# A nanobody against the helical face of HPr

The surface that this nanobody covered on the phosphocarrier protein HPr was built from helices and their adjoining loops. Hydrophobic side chains lay among charged ones, several of them acidic.

Target sequence: MKELTVEITNESGLHARPATAFTQLAAKFASKVTIAANGKTADAKSILTVLTLGATKGTSVTLTADGADEDDALVALSEFLTTNHD

Starting nanobody: QGQLVESGGGLVQPGGSLRLSCADAGSISDILYMGWYRQAPGKERELVARIYDDDFMNYADFVKGRFTISRDNAKSTLYLQMNSLKPEDTAMYYCAKRVIRRGSPGTTYWGQGTRVTVSA

All structures and binding outcomes here were computed, and none was measured. Residues are numbered sequentially along each chain, without an antibody numbering scheme.

Initially, the nanobody's CDR1 loop rested on HPr's Phe29 and Asp72. CDR2 gathered around target Glu79 and reached Lys28, while CDR3 met the target near Phe29, Ala68 and Asp72. Each mutant was made from the current lead, the best design so far, and compared with it.

## The charged flanks of CDR2 and CDR3

Changing aspartate 53 to tyrosine in CDR2 gave a mutant that ranked worse. The aspartate had formed a salt bridge with target Lys28, and the mutant could not be placed reliably on HPr. The added bulk, the lost charge or both may have mattered.

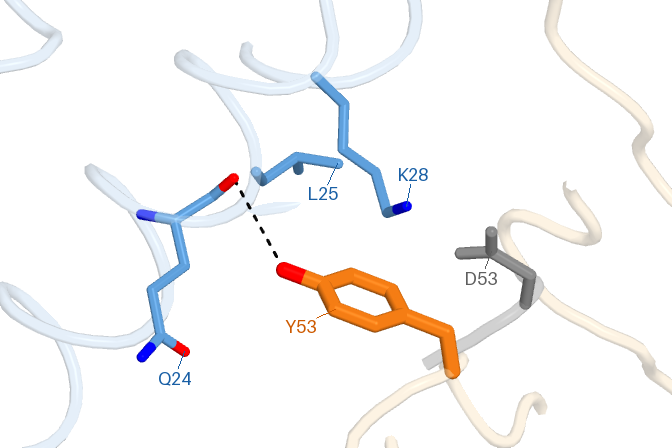
Aspartate 53 to tyrosine, with the old side chain gray, the new one orange, and target Gln24, Leu25 and Lys28 blue. Dashes in these pictures mark polar contacts in a single prediction; some don't hold up in repeat predictions, and the text doesn't count them.

In CDR3, arginine 102 to valine made binding far less likely, by the model. The arginine had rested against target Ala30, despite lying near the like charge of target Lys45. Valine removed that possible repulsion, yet no trustworthy pose emerged, and the contacts did not explain so large a drop.

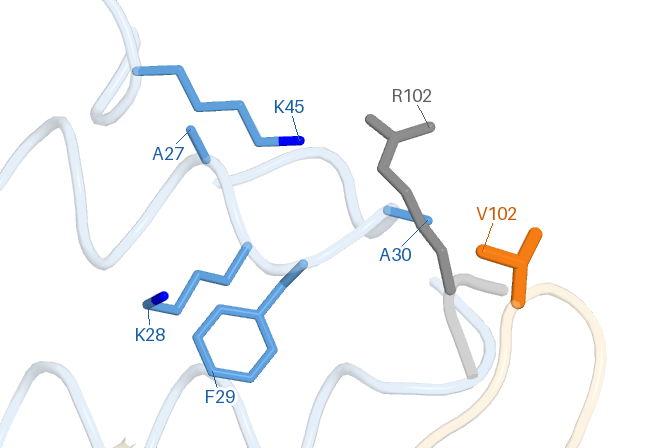
Arginine 102 to valine, overlaid on the earlier pose, with target Phe29, Ala30 and Lys45.

The CDR2 edit asparagine 58 to valine was predicted to stabilize the complex, and this mutant became the current lead. Asparagine had hydrogen-bonded to target Glu79 and Thr83, whereas valine kept only the packing against Glu79. Hydrogen bonds at a protein surface compete with water, so these may have been worth less than a compact nonpolar contact.

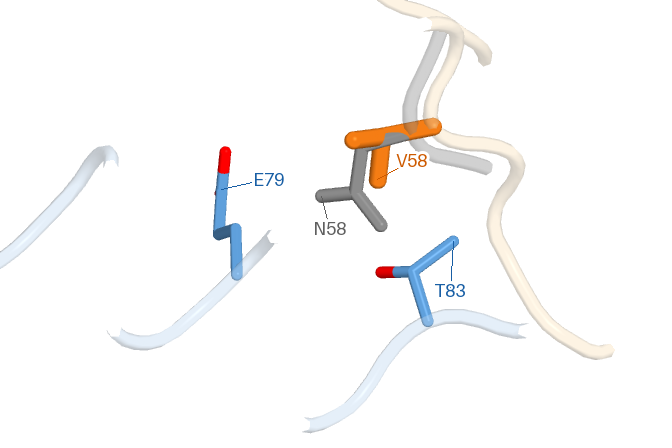
Asparagine 58 to valine beside target Glu79 and Thr83.

With aspartate 53 to arginine, the nanobody was expected to be a much weaker binder. A long, positive side chain replaced the CDR2 partner of target Lys28, and no convincing pose remained. Repulsion could have contributed, though the tyrosine result suggested that size also counted.

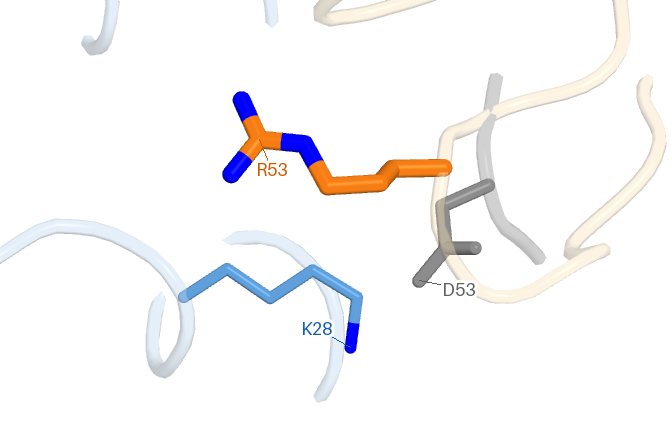
Aspartate 53 to arginine beside target Lys28.

## The patches around HPr's Phe29 and Glu79

Editing isoleucine 100 to leucine in CDR3 produced a mutant that ranked better, and Leu100 joined Val58 in the current lead. Leucine preserved the contact with target Phe29 and added one with target Asp69. These side chains are equal in size, but leucine branches farther from the backbone, which probably suited this patch.

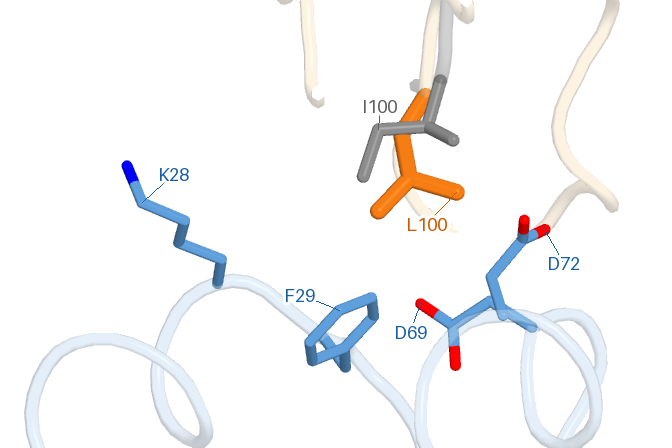
Isoleucine 100 to leucine among target Lys28, Phe29, Asp69 and Asp72.

Phenylalanine 56 to glycine, in CDR2, was predicted to destabilize the complex. In the current lead, the ring lay against target Leu25, Glu79, Phe80, Thr83 and His85. Glycine held no lasting contact there, and a new touch between binder Leu100 and target Lys28 apparently could not replace the lost packing.

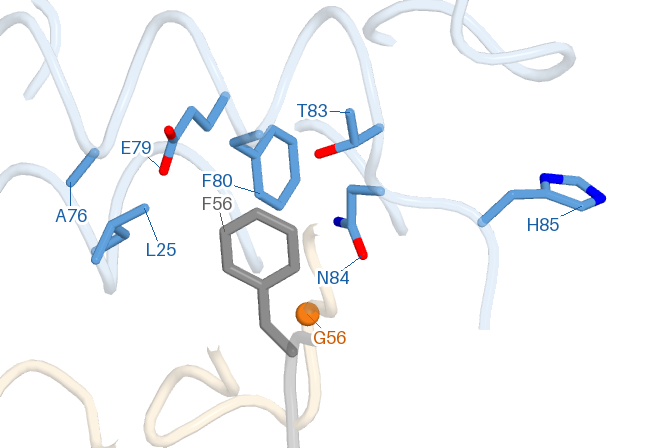
Phenylalanine 56 to glycine, with target Leu25, Glu79, Phe80, Thr83 and His85.

The mutant carrying arginine 50 to tyrosine ranked far worse. This CDR2 arginine had made a salt bridge with target Glu79, and without it the model found no dependable arrangement. A neutral ring was presumably a poor substitute for a flexible positive partner to the glutamate.

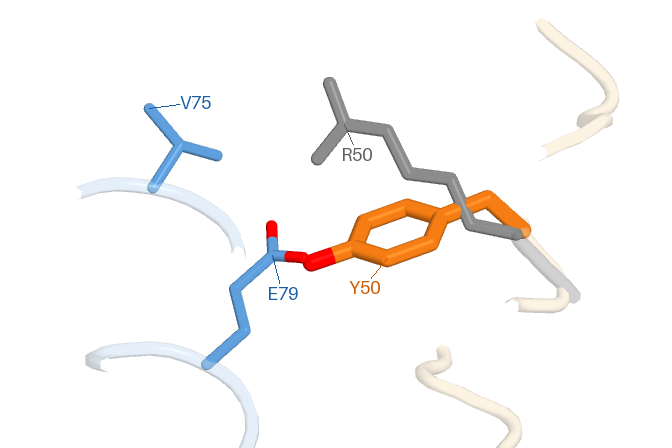
Arginine 50 to tyrosine, overlaid on the earlier pose, with target Val75 and Glu79.

## CDR3 and CDR1 around HPr's Ala68 and Asp72

Changing serine 104 to arginine in CDR3 left the nanobody much less likely to bind, by the model. Serine had only grazed target Ala68 and Asp69. A positive charge near an aspartate might look attractive, but the mutant's placement was uncertain, perhaps because the long side chain crowded the site or disturbed the loop.

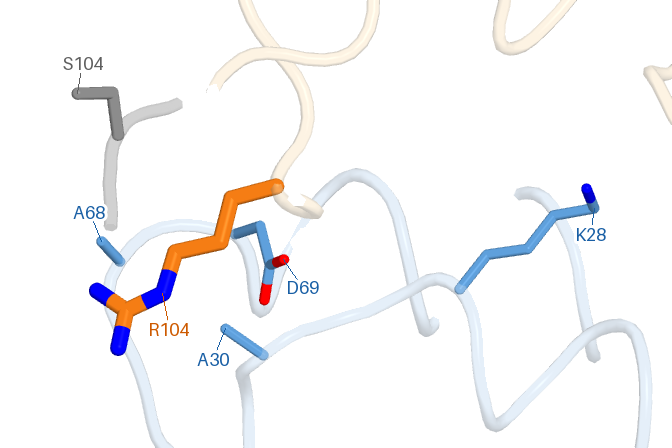
Serine 104 to arginine, overlaid on the earlier pose, with target Lys28, Ala30, Ala68 and Asp69.

Arginine 102 to valine, now made alongside binder Val58 and Leu100, ranked about level with the current lead, which was retained. The arginine's contact with target Ala30 disappeared, and valine formed no steady replacement. The same edit had been very costly in the starting nanobody, so improvements elsewhere may have made this CDR3 position less important.

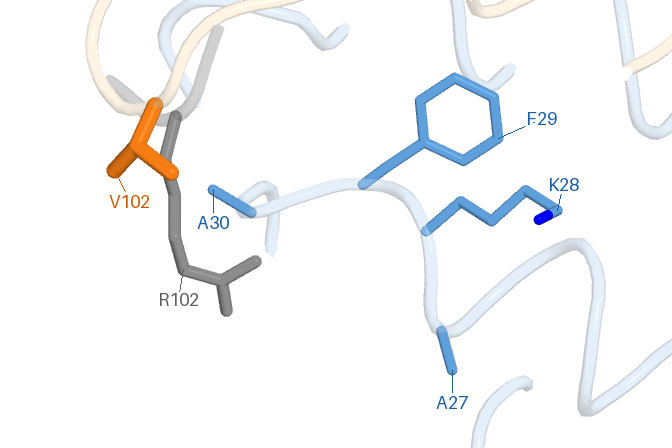
Arginine 102 to valine near target Ala27, Lys28, Phe29 and Ala30.

Farther along CDR3, glycine 106 to phenylalanine was predicted to destabilize the complex severely. Glycine's backbone hydrogen bond to target Asp72 gave way to ring packing against target Phe29, Asp72, Val75 and Ala76. The nanobody moved, gaining some contacts but breaking the bridge from its Arg50 to target Glu79 and pulling its Leu32 off Phe29 and Asp72. Making room for the ring seemed to cost more than it returned.

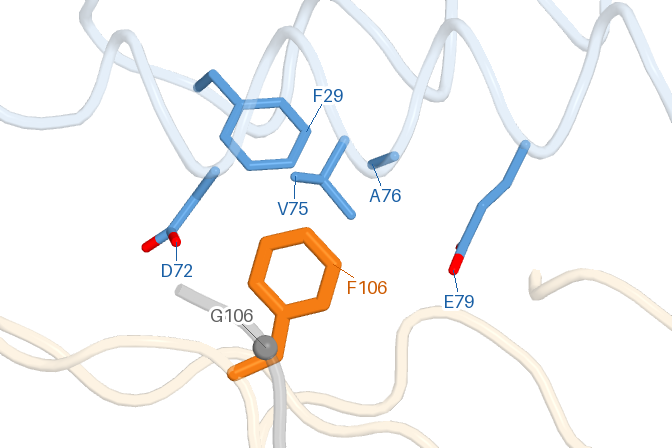
Glycine 106 to phenylalanine, with the old binder overlaid on the new pose, near target Phe29, Asp72, Val75 and Ala76.

In CDR1, leucine 32 to isoleucine ranked far worse. Leucine had nestled against target Phe29 and Asp72, whereas isoleucine merely brushed target Leu25 and Phe29. In the altered pose, binder Tyr52 met target Phe80 but lost its packing on Ala76 and its hydrogen bond to Glu79. Branching next to the backbone probably fitted this site poorly.

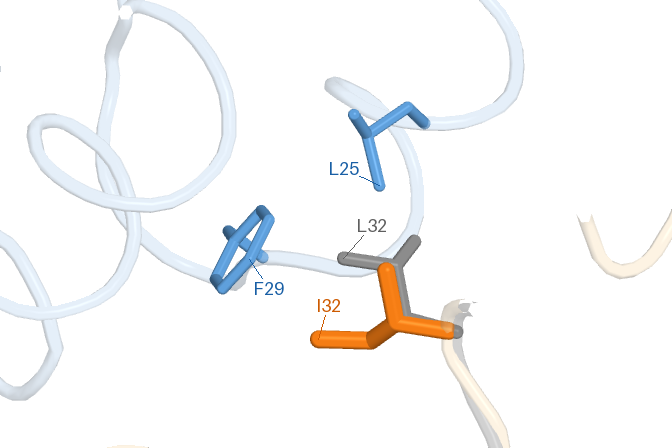
Leucine 32 to isoleucine, with the old binder overlaid on the new pose, near target Leu25 and Phe29.

The glycine 106 to histidine mutant was expected to be a far weaker binder. Histidine leaned on target Val75, and the backbone bond to target Asp72 was gone. The nanobody shifted, separating its Arg50 from target Glu79 and its Leu32 from Asp72. Since polar and nonpolar rings did similar damage, lack of space was the likely cause.

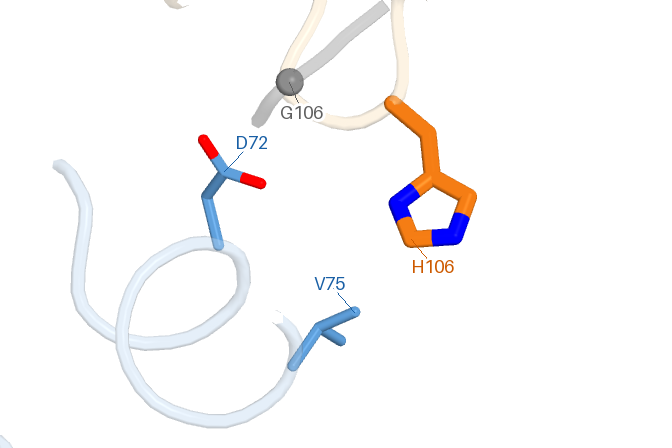
Glycine 106 to histidine, with the old binder overlaid on the new pose, near target Asp72 and Val75.

## CDR2 and the stretch from HPr's Glu79 to His85

Editing phenylalanine 56 to asparagine made binding much less likely, by the model. A small polar amide replaced the ring that had spanned target Leu25, Phe80 and their neighbours, and no reliable pose was found. The penalty exceeded that for glycine, possibly because burying an amide against nonpolar surface adds a cost of its own.

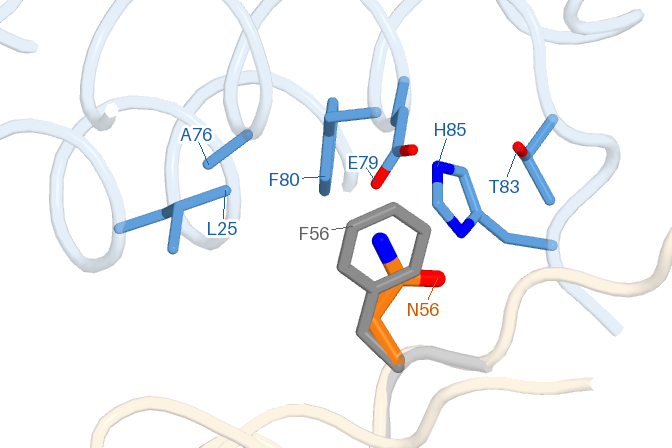
Phenylalanine 56 to asparagine, overlaid on the earlier pose, with target Leu25, Glu79, Phe80 and His85.

Arginine 50 to glycine was predicted to destabilize the complex greatly. The edit removed the salt bridge to target Glu79 and left the nanobody's position unresolved. With both a large and a tiny neutral replacement faring badly, the missing charge was the simplest explanation.

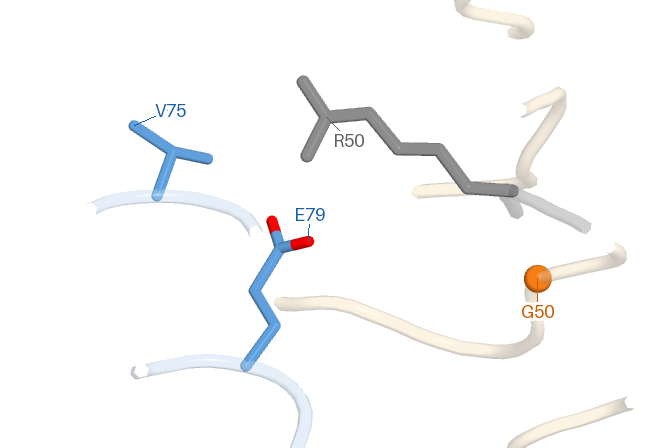
Arginine 50 to glycine beside target Val75 and Glu79.

With aspartate 54 to glutamine, the nanobody was expected to be a stronger binder, and it became the current lead. Neither residue touched HPr consistently, so the effect appeared indirect. Binder Asp55 gained a backbone hydrogen bond to target His85, and binder Leu100 gained packing against target Lys28 and Asp72. Removing one charge from a run of aspartates may have let CDR2 settle differently. Binder Asp53 also lost its salt bridge to Lys28, suggesting that this bridge alone did not explain the earlier results at position 53.

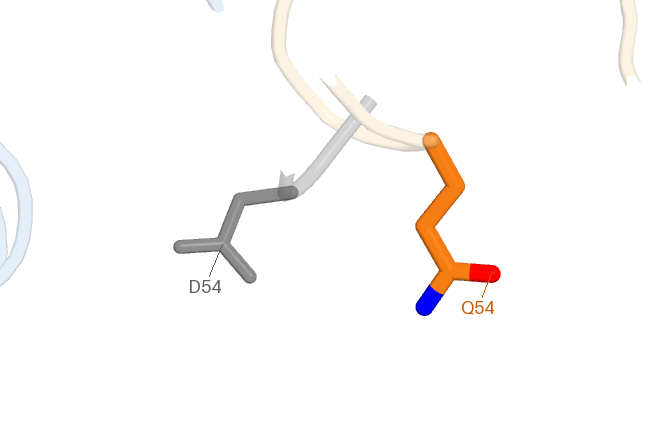
Aspartate 54 to glutamine, with the old binder overlaid on the new pose and no target residue near enough to draw.

## HPr's Asp72 and the aromatic patches

The CDR3 edit arginine 98 to tyrosine ranked far worse. Tyrosine hydrogen-bonded to target Asp72 and packed against it, but could not reproduce arginine's salt bridge. Binder Leu32 and Leu100 also came away from Asp72, and binder Phe56 from target Leu25. The charge pair may therefore have helped hold the surrounding packing in place.

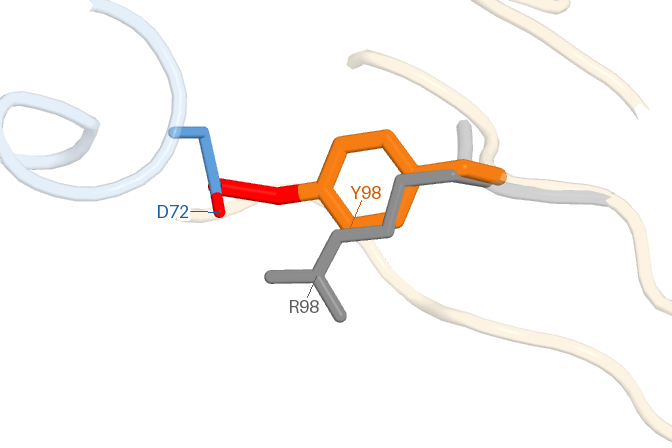
Arginine 98 to tyrosine beside target Asp72.

Changing phenylalanine 56 to leucine in CDR2 gave a mutant expected to be a weaker binder. Leucine still reached target Phe80, Thr83 and His85, but no longer Leu25 or Glu79. Hydrophobicity alone seemed insufficient, and every replacement tried here pointed to the value of a broad ring.

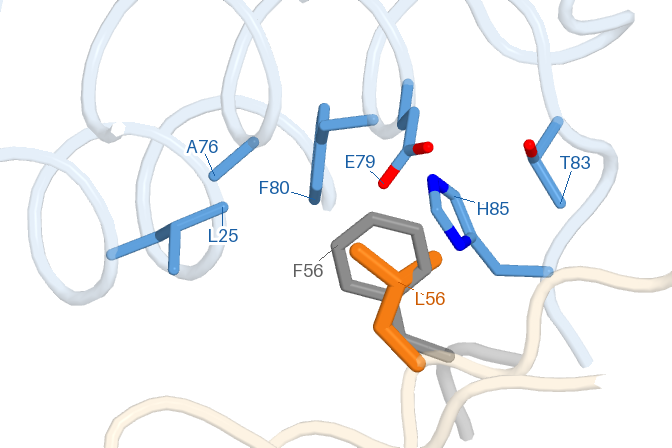
Phenylalanine 56 to leucine among target Leu25, Glu79, Phe80, Thr83 and His85.

Leucine 100 to arginine, in CDR3, was predicted to destabilize the complex sharply. Leucine had lain against target Lys28, Phe29 and Asp72, while arginine only skimmed target Asp69. The backbone hydrogen bonds from binder Asp55 to target His85 and from binder Gly106 to target Asp72 also vanished. Despite the nearby acids, this spot appeared to prefer nonpolar packing.

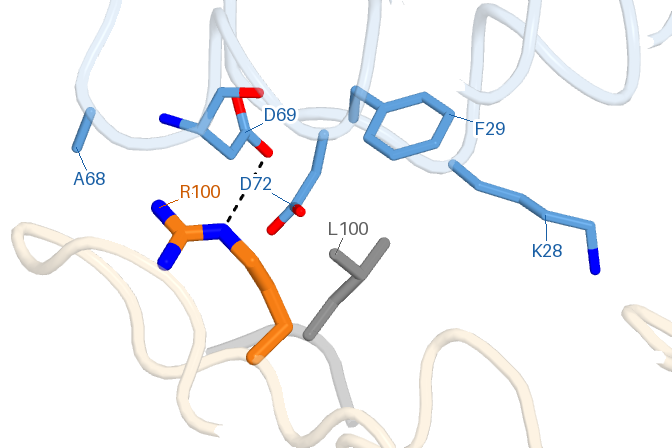
Leucine 100 to arginine among target Lys28, Phe29, Asp69 and Asp72.

Leucine 32 to isoleucine, this time in the lead carrying Gln54, ranked far worse. Isoleucine kept the CDR1 contacts with target Phe29 and Asp72, but the nanobody moved. Its Asp55, Phe56 and Leu100 lost their links to target His85, Thr83 and Asp72, respectively. In both backgrounds, the shape of this side chain seemed to set how the whole nanobody sat.

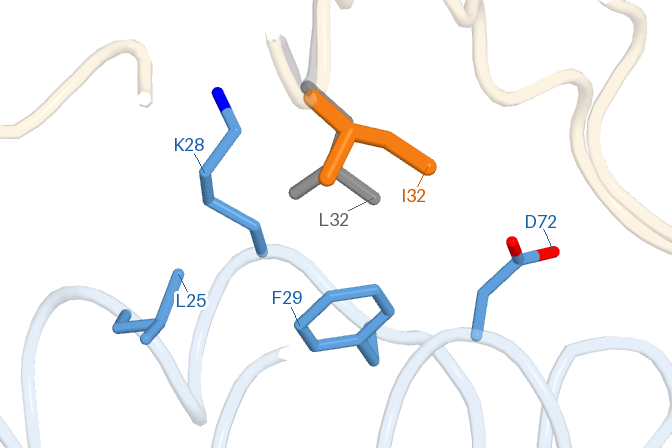
Leucine 32 to isoleucine among target Leu25, Lys28, Phe29 and Asp72.

## The whole interface

The best design combined asparagine 58 to valine, isoleucine 100 to leucine and aspartate 54 to glutamine. It ranked far better than the starting nanobody, and its interface was predicted with confidence.

Best design: QGQLVESGGGLVQPGGSLRLSCADAGSISDILYMGWYRQAPGKERELVARIYDQDFMVYADFVKGRFTISRDNAKSTLYLQMNSLKPEDTAMYYCAKRVLRRGSPGTTYWGQGTRVTVSA

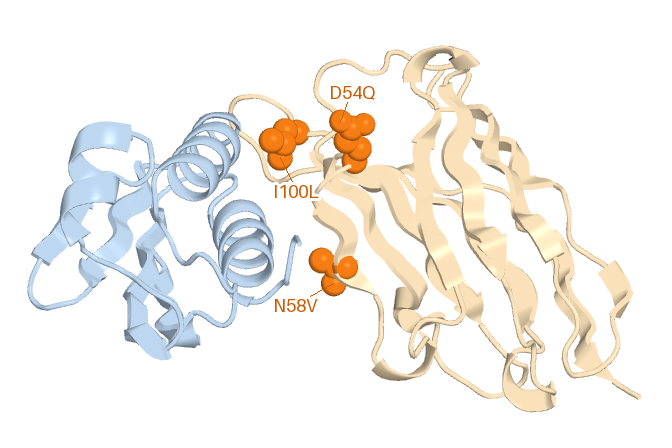
The final complex, with HPr pale blue, the nanobody pale orange and the side chains that differ from the start as orange spheres.

The predictions favored a binder that met HPr's helical acids with arginines, Arg50 for target Glu79 and Arg98 for target Asp72. Around these, they favored hydrophobic side chains of particular shapes: a broad ring at binder position 56 over target Leu25 and Phe80, and leucine in preference to isoleucine at positions 32 and 100 against target Phe29. Binder Gly106 brought its backbone close to Asp72, while binder Tyr52, never varied, hydrogen-bonded to Glu79. In CDR2, a compact valine at 58 and a neutral glutamine at 54 were also preferred.

The edits to avoid, by the model, were those that neutralized binder Arg50 or Arg98, shrank the ring at 56, put arginine at 100, or added bulk at 53, 104 or 106. A new local contact was a poor trade when it displaced the salt bridges and packing that carried the interface.